Computed mutation trials on an antibody Fv against an alpha/beta hydrolase from Mucilaginibacter

The surface covered by the binder was a largely greasy patch of the target, an alpha/beta hydrolase from Mucilaginibacter, where strands, loops and helices meet. The binder was an antibody Fv, with a heavy chain (HC) and a light chain (LC), each numbered sequentially from its first residue. Every structure and every outcome below was computed, the binding calls coming from a structure prediction model's scoring of the interface; nothing was measured.

Target sequence: MGINPAKIGIIGFSAGGHLASTAETHYKDALIPNKDNISLRPDFAILMYPVITFGDKTHQGSKDNLIGTTPTQAMVDLYSNEKQVTENTPPTLIIMAQDDGTVPIENAVLFYSALVKNKVKTEMHLYQKGGHGFGIDNRQSPDKWFDWCKHWLATNGF

Starting binder sequence: VH: QVQLVQSGAEVKKPGSSVKVSCKASGGSFINHIVSWVRQAPGQGLEWMGWIFPFLDYTNYAQKFQGRVIITADESSNTAYMELNSLKSEDTAVYYCAKMDNNGVVRIRRGPIGTMDIWGQGTMVTVSS VL: DIVLTQTPLSLPVSLGDQASISCRSSQSLLNIYGNTYLHWYLQKPGQSPKLLIYKVSNRYSGVPDRFSGSGSGTDFTLKISRVEAEDLGVYFCSQTSHYPTVTFGAGTKLELK

A model of the two together, with the target as the first chain:
């Protein structure tokens, strides 16, 4: 098993991808003090058709639910997680379909680009077709993202 | 909405094993934590363990460690709980439940979620 | 090991009464992310448990507003403002704050006087 028992993972799906990517980028923004030196940072993340940005290509329902319908621009930027990537953001795998009718593909593309710019270990797989929420098996492709996920985890020691 | 349908009631002898199935319909639960809970007659709820099928990642309650095996089959959208070396004290209704944590699953640390969808239960009777 | 202690174990009521059930944890259920994973389930006779309240105070879909949850840290309360016949059964508190465990209280039977 190549995975370190101390390695903390987070897997986020759809709107849960925004929560997961917030955990990757905002782990230093204490909601409560870290009284036992326990890191809030996940060691790796897997993002499935994720909501990421609260900008032009947002999933409006997720944005409204988290920061309301009249947020300041500062709030929008803070929770547009592509804008909050640093070199300390944990390794991230991203899976999405280009024809996602619920979450625009720019969510994955913007986050991946920010990860690469900051030299964070990352891999992204974009299907031409699959729609939103295809889960473990995209039946519109012979490629099984689950196998890539297992290989990526093994390659990086997770 | 996801529904969980469990296998039928079983009568077993002490020392044998039982394997209860839990099949999801109306959606996949392979991407969620699936938990197993039992209830002896007239008693409360007792957690046995759970699986996150995506990584084949299991955690068992210490009481059942070494006797319980929880598995999942992606192709059939079905989880299984096998309990070995049965005793009369294992007579109970066995439930599966899907965990929900707002679209997130965490590994090794963090919140697990809540049991939002439960199977109908499977009565297992252990008697000589 | 986390222990959840429910009181009372049996709660006789008349229909229309207010009912209050206590759950106390042996350790704080506030996690490092600022959330408290203390939940309430109702098991009616002959049925599977059903989720009522999650994360202290959030009603699950379809749960009437006569149910409310409150508390923090180690002390939690479920209240029913006006008991109806469909509310009779056994109430369990449960915690999922302490990875990887799931813990249940012993249950409180809500029954007619």

The centre of the patch was the target strand from Ile8 to Phe13. In the starting model, HC Gly103, Val105 and Ile107 paired with it, backbone to backbone, at target Phe13, Ile11 and Gly9. HC Phe54 sat on target Ile46, Trp145 and Phe146, HC Arg108 reached the loop at Pro5, and LC Ile32 and Tyr33 touched target Leu40 at the edge. Each trial below was compared with the template, meaning the best-scoring design up to that point.

Trial 1 was HC Arg108Asn. Swapping it in was predicted to leave a much stronger binder of the target, and it became the template. Arg108 had used its side chain to hydrogen-bond to the backbone of target Pro5, and had packed on Pro5 and Ala6. Asn108 stayed against Pro5 while its side chain hydrogen-bonded to the backbone of target Asn4 and Lys7. A likely reason is that a short, neutral amide suits this polar loop better than a long positive chain beside a lysine.

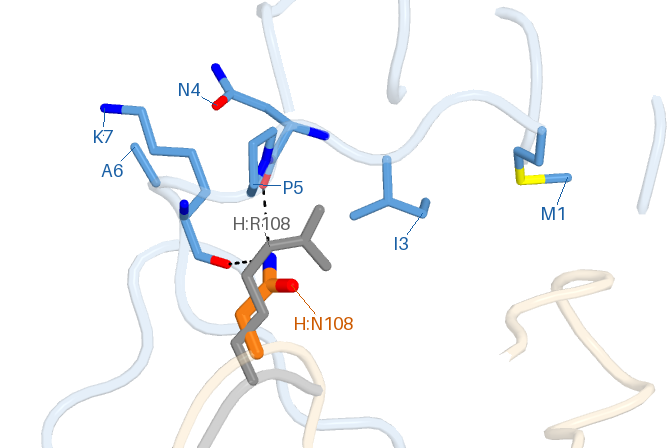
Close-up of HC Arg108Asn, with the old side chain in gray, the new one in orange and target residues, including Asn4, Pro5 and Lys7, in blue. The close-ups each come from a single predicted structure, whose polar contacts are dashed; the text goes by what most predictions agree on, which may be fewer bonds.

Trial 2 was HC Arg106Tyr. Carrying it, the binder was predicted to bind better than the template, and the mutation was kept. Arg106 had packed on target Ile10 and Leu40 and hydrogen-bonded to the backbone of Asn37 and Leu40. Tyr106 kept only the packing on Ile10, and a hydrogen bond from HC Asn101 to target Asn37 also disappeared. The contact list therefore shrank and does not explain the gain; perhaps an uncharged aromatic ring was simply more at ease against Ile10.

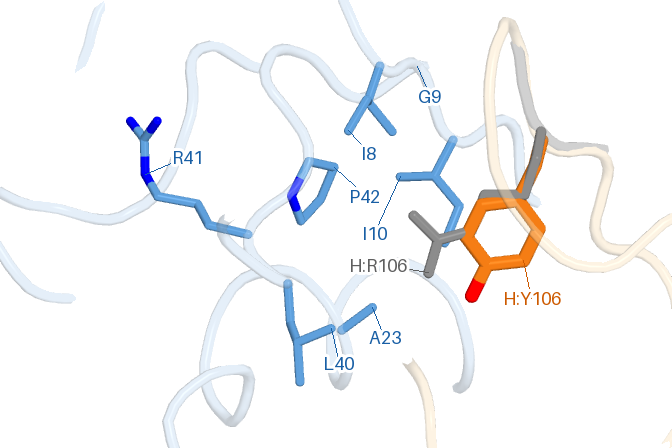
Close-up of HC Arg106Tyr, with target residues including Ile10, Leu40 and Arg41.

Trial 3, mutation: LC Tyr33Lys; binding call: predicted about unchanged relative to the template, which stayed as it was. Tyr33 had rested on target Leu40. Lys33 gave up that contact and came only marginally near target Lys35, a residue of like charge. Nothing in the contacts shows why losing the tyrosine's packing cost so little.

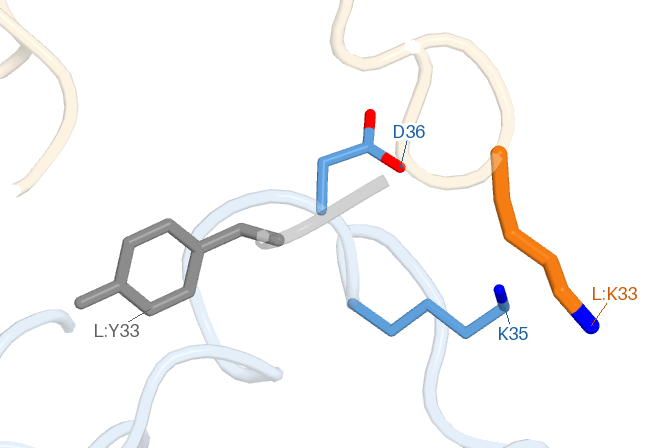
Close-up of LC Tyr33Lys, the old binder laid onto the new pose, with target Lys35 and Asp36.

Trial 4 was HC Phe52Met. With this variant in place, the binder was modelled to bind the target about as before, so Phe52 remained in the template. Phe52 had packed on target Ile11 and Phe13, whereas Met52 made no lasting contact. Elsewhere, HC Tyr57 gained target Ile3, HC Ile107 gained Phe44 and LC Ile32 gained Ile38. These new greasy contacts may have offset the loss.

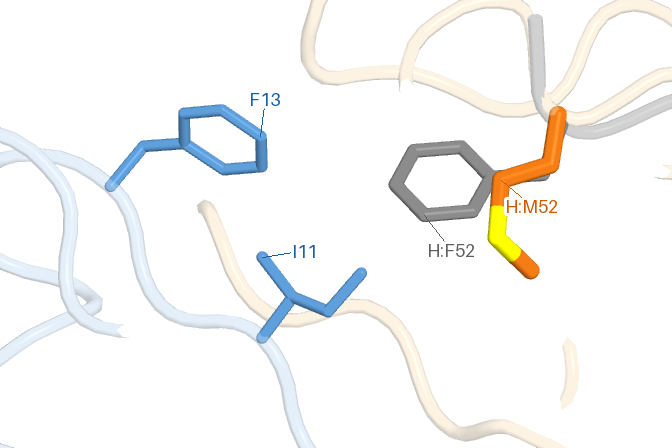
Close-up of HC Phe52Met, with target Ile11 and Phe13.

Trial 5 combined HC Gly103Trp/Tyr106Ile with LC Asn31Trp. The interaction made by this variant was predicted to lose a great deal of strength against the template, and it was dropped. Yet Trp103 kept the backbone pairing with target Phe13, Ile106 still packed on Ile10, and HC Asn108 even added a hydrogen bond to the backbone of Pro5. LC Trp31 found no stable partner, where Asn31 had made only a marginal approach to target Ile32. The contacts do not account for so large a drop. The bulk of tryptophan in place of glycine is one suspect, but the three mutations cannot be separated.

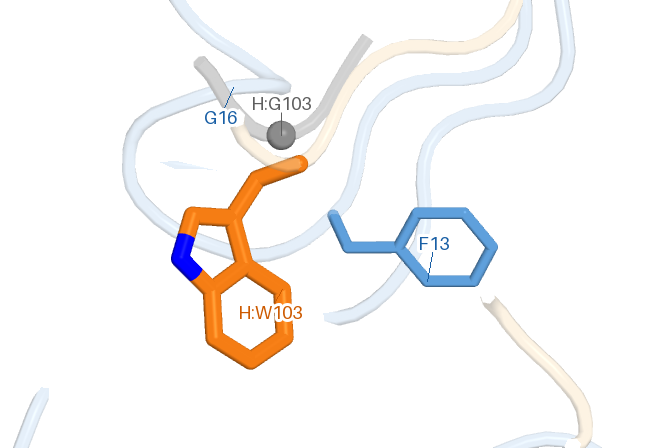
Close-up of HC Gly103Trp, with target Phe13 and Gly16.

Trial 6 combined HC Gly103Gln/Ile107Thr with LC Asn31Leu. This variant was predicted to bind the target far more weakly than the template, which was retained. Gln103 held the backbone pairing with target Phe13 and also packed on it. Thr107 kept its backbone bond to Gly9 and added one from its side chain to the Gly9 backbone, but lost the packing on Ile11 that Ile107 had supplied. LC Leu31 settled nowhere. HC Phe54 also lost target Met48, and LC Tyr33 lost Leu40. Exchanging a greasy side chain for a smaller, more polar one at 107 may have hurt, though the blame could be shared.

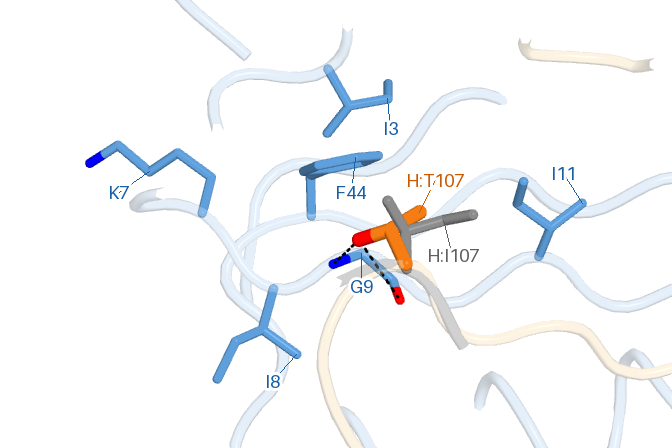
Close-up of HC Ile107Thr, with target residues including Ile3, Gly9, Ile11 and Phe44.

Trial 7 was HC Ile107Glu alone. Swapping it in was predicted to leave a much weaker binder of the target, and the template did not change. Ile107 had packed on target Ile3, Gly9 and Ile11 while its backbone paired with Gly9. With Glu107 the model could no longer place the binder reliably, so no new contacts can be read. The probable reason is that a negative charge is poorly tolerated among such greasy neighbours.

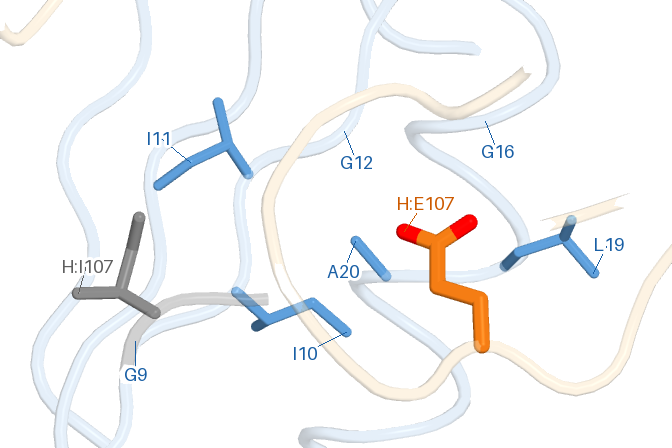
Close-up of HC Ile107Glu, the variant laid onto the earlier design's pose, with target residues including Gly9, Ile10 and Ile11.

Trial 8 combined HC Phe54Met/Tyr57His/Asn102Asp. Carrying all three, the binder was predicted to bind better than the template, and they were adopted together. Met54 kept Phe54's packing on target Ile11, Phe13, Ile46, Met48 and Trp145, and added Cys149. His57 packed on Ile3, where Tyr57 had made no lasting contact. Asp102, like Asn102, only grazed Gly16 and Leu19. Nearby, HC Ile30 gained Trp145, and HC Leu55 exchanged Ile11 for Leu153. The flexible methionine may have fitted the greasy pocket more fully, but the trial does not show which mutation mattered.

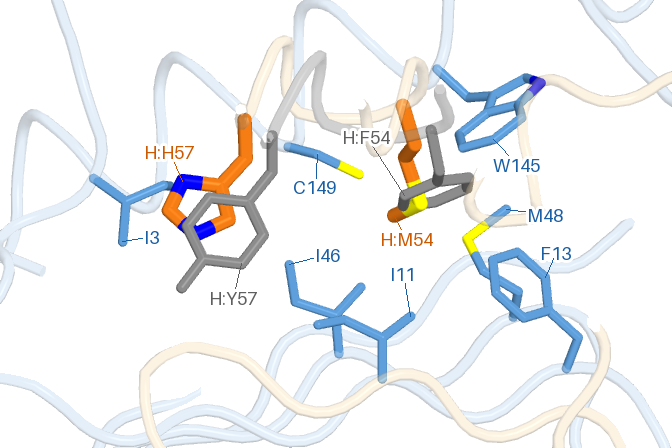
Close-up of HC Phe54Met and Tyr57His, with target residues including Ile3, Phe13, Trp145 and Cys149.

Trial 9, mutation: HC Ile107Glu, now on the new template; binding call: predicted greatly weakened relative to it, so Ile107 stayed. In this template Ile107 packed on target Phe44 as well as Ile3, Gly9 and Ile11. Again Glu107 left no trustworthy placement of the binder. The same inference holds: a charged side chain does not seem to suit this greasy site.

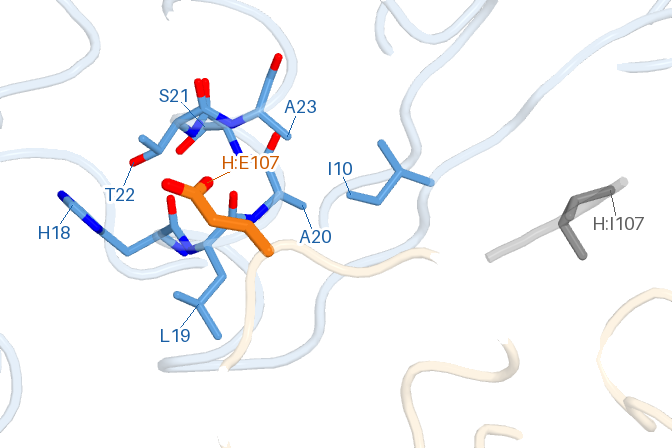
Close-up of HC Ile107Glu, the variant laid onto the earlier design's pose, with target residues including Ile10, Leu19 and Ala20.

Trial 10 was LC Ile32Tyr. With this variant in place, the binder was expected to bind the target about as before, and the template kept its isoleucine. Ile32 had packed on target Ile38 and Leu40. Tyr32 held on to Ile38, gave up Leu40 and formed a hydrogen bond with Asp36. One polar contact gained for one greasy contact lost is a plausible account of the even result.

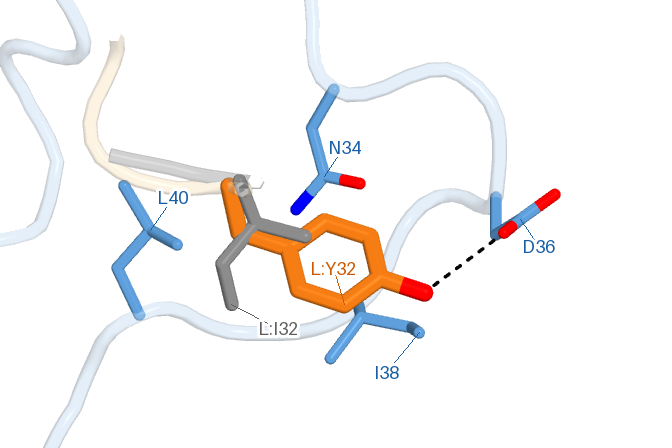
Close-up of LC Ile32Tyr, with target Asn34, Asp36, Ile38 and Leu40.

Trial 11 was LC Tyr33Leu. The interaction made by this variant was predicted to lose strength against the template, which stood. Tyr33 had packed on target Leu40; Leu33 made only slight contact with Leu40 and Ile32. Across the interface, HC Ile30 lost Trp145, HC Met54 lost Cys149 and HC Leu55 lost Leu153. Those distant losses may reflect a small shift of the whole binder, but the contacts do not explain why leucine fared worse here than lysine had on the earlier template.

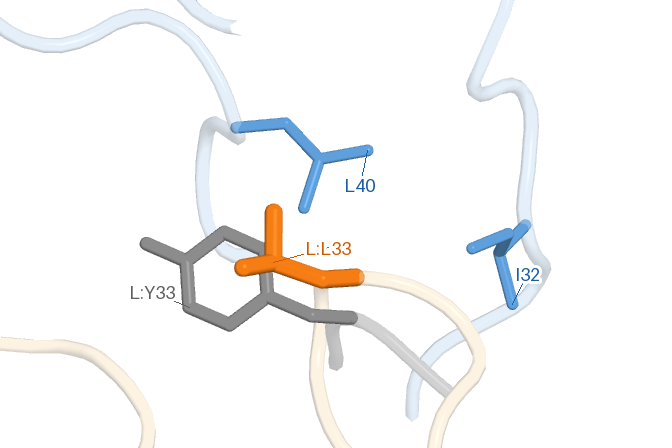
Close-up of LC Tyr33Leu, with target Ile32 and Leu40.

Trial 12 combined HC Ile30Phe/Asp102Leu/Asn108His. By the model's prediction, this variant would bind far more weakly than the template, and it was set aside. Phe30 kept target Ile136 but lost Trp145 and Phe146, both of which Ile30 had touched. Leu102 still only grazed Gly16. His108 preserved the side-chain hydrogen bonds to the backbone of Asn4 and Lys7 and the packing on Pro5, and added Ile3. The losses at 30 are the clearest change, so the larger ring may have fitted poorly there, but no single mutation can be held responsible.

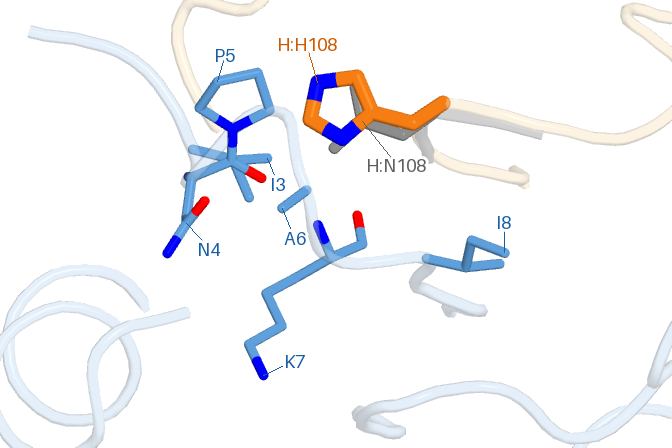
Close-up of HC Asn108His, with target residues including Ile3, Asn4, Pro5 and Lys7.

Trial 13 combined HC Leu55Ala/Asp102Ala/Ile107Thr. Swapping in all three was predicted to leave a much weaker binder of the target, and the template was unchanged. Leu55 had packed on target Ile3 and Leu153, Asp102 had grazed Gly16 and Leu19, and Ile107 had held the centre. None of the replacements could be placed dependably. Two of the mutations trimmed greasy side chains, which probably cost packing, though their shares are unknown.

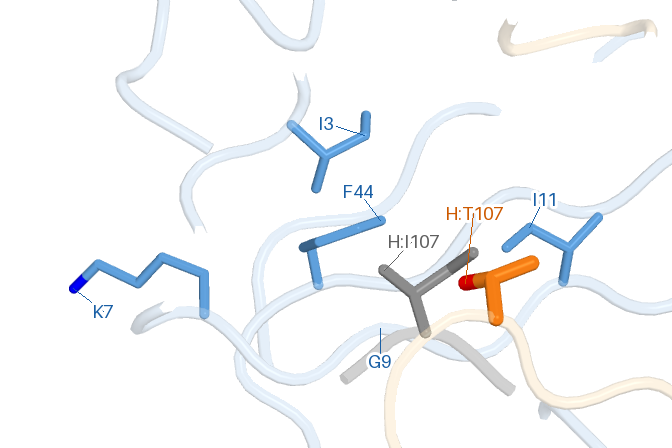
Close-up of HC Ile107Thr, the variant laid onto the earlier design's pose, with target residues including Ile3, Gly9, Ile11 and Phe44.

Trial 14 was HC Leu55Glu. Carrying it, the binder was predicted to bind far worse than the template, so Leu55 was retained. Leu55 had packed on target Ile3 and Leu153, while Glu55 made only fleeting contact with Met1 and Ile3. HC Ile30 also lost Trp145, and HC Met54 lost Ile46 and Cys149. A negative charge in place of a greasy side chain is the likely cause.

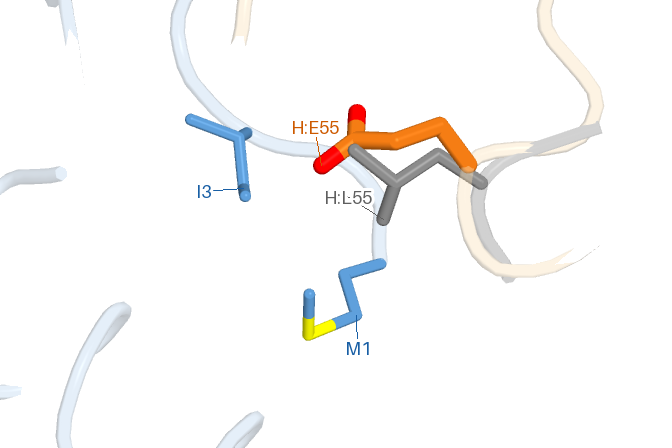
Close-up of HC Leu55Glu, the old binder laid onto the new pose, with target Met1 and Ile3.

The overall best was the template set in trial 8, which carried HC Arg108Asn, Arg106Tyr, Phe54Met, Tyr57His and Asn102Asp. It was predicted to bind far better than the starting design.

Final binder sequence: VH: QVQLVQSGAEVKKPGSSVKVSCKASGGSFINHIVSWVRQAPGQGLEWMGWIFPMLDHTNYAQKFQGRVIITADESSNTAYMELNSLKSEDTAVYYCAKMDNDGVVYINRGPIGTMDIWGQGTMVTVSS VL: DIVLTQTPLSLPVSLGDQASISCRSSQSLLNIYGNTYLHWYLQKPGQSPKLLIYKVSNRYSGVPDRFSGSGSGTDFTLKISRVEAEDLGVYFCSQTSHYPTVTFGAGTKLELK

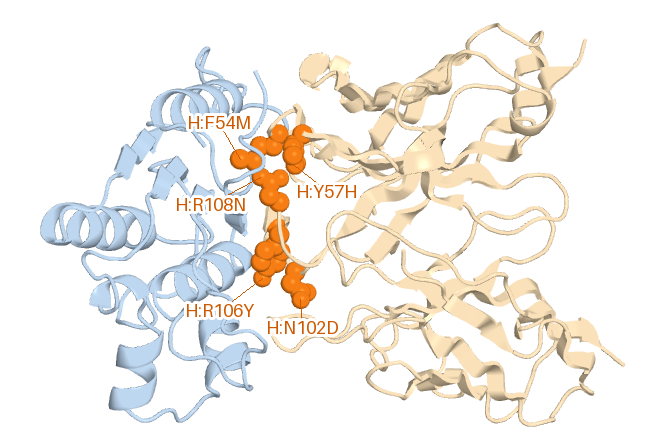
The whole final complex, with the target in pale blue, the binder in pale orange and the side chains that differ from the start as orange spheres.

Taken together, the predictions favor a binder that lays HC Gly103, Val105 and Ile107 along the target strand from Gly9 to Phe13 and keeps greasy side chains around that pairing. Position 107 calls for isoleucine: glutamate was predicted to be very costly twice on its own, and threonine appeared only in groups that were predicted to do badly. Position 55 favors leucine over glutamate, with alanine doubtful because it was never tried alone. At 54, methionine covers the pocket around target Ile46 and Trp145 at least as widely as phenylalanine, though its own share of the predicted gain is unproven. At 108, facing the loop from Asn4 to Lys7, the predictions favor a short, neutral, hydrogen-bonding asparagine over arginine; histidine was never isolated. At 106, tyrosine is favored over arginine against Ile10. Position 52 is predicted to tolerate methionine in place of phenylalanine. The light chain edge near Leu40 looks more forgiving: 32 accepts isoleucine or tyrosine, and 33 accepted lysine on one template, while leucine was predicted to be worse than tyrosine on another. What to avoid, above all, is negative charge at HC 55 and 107, among the greasy residues; bulk at Gly103 and Phe at 30 remain suspects only.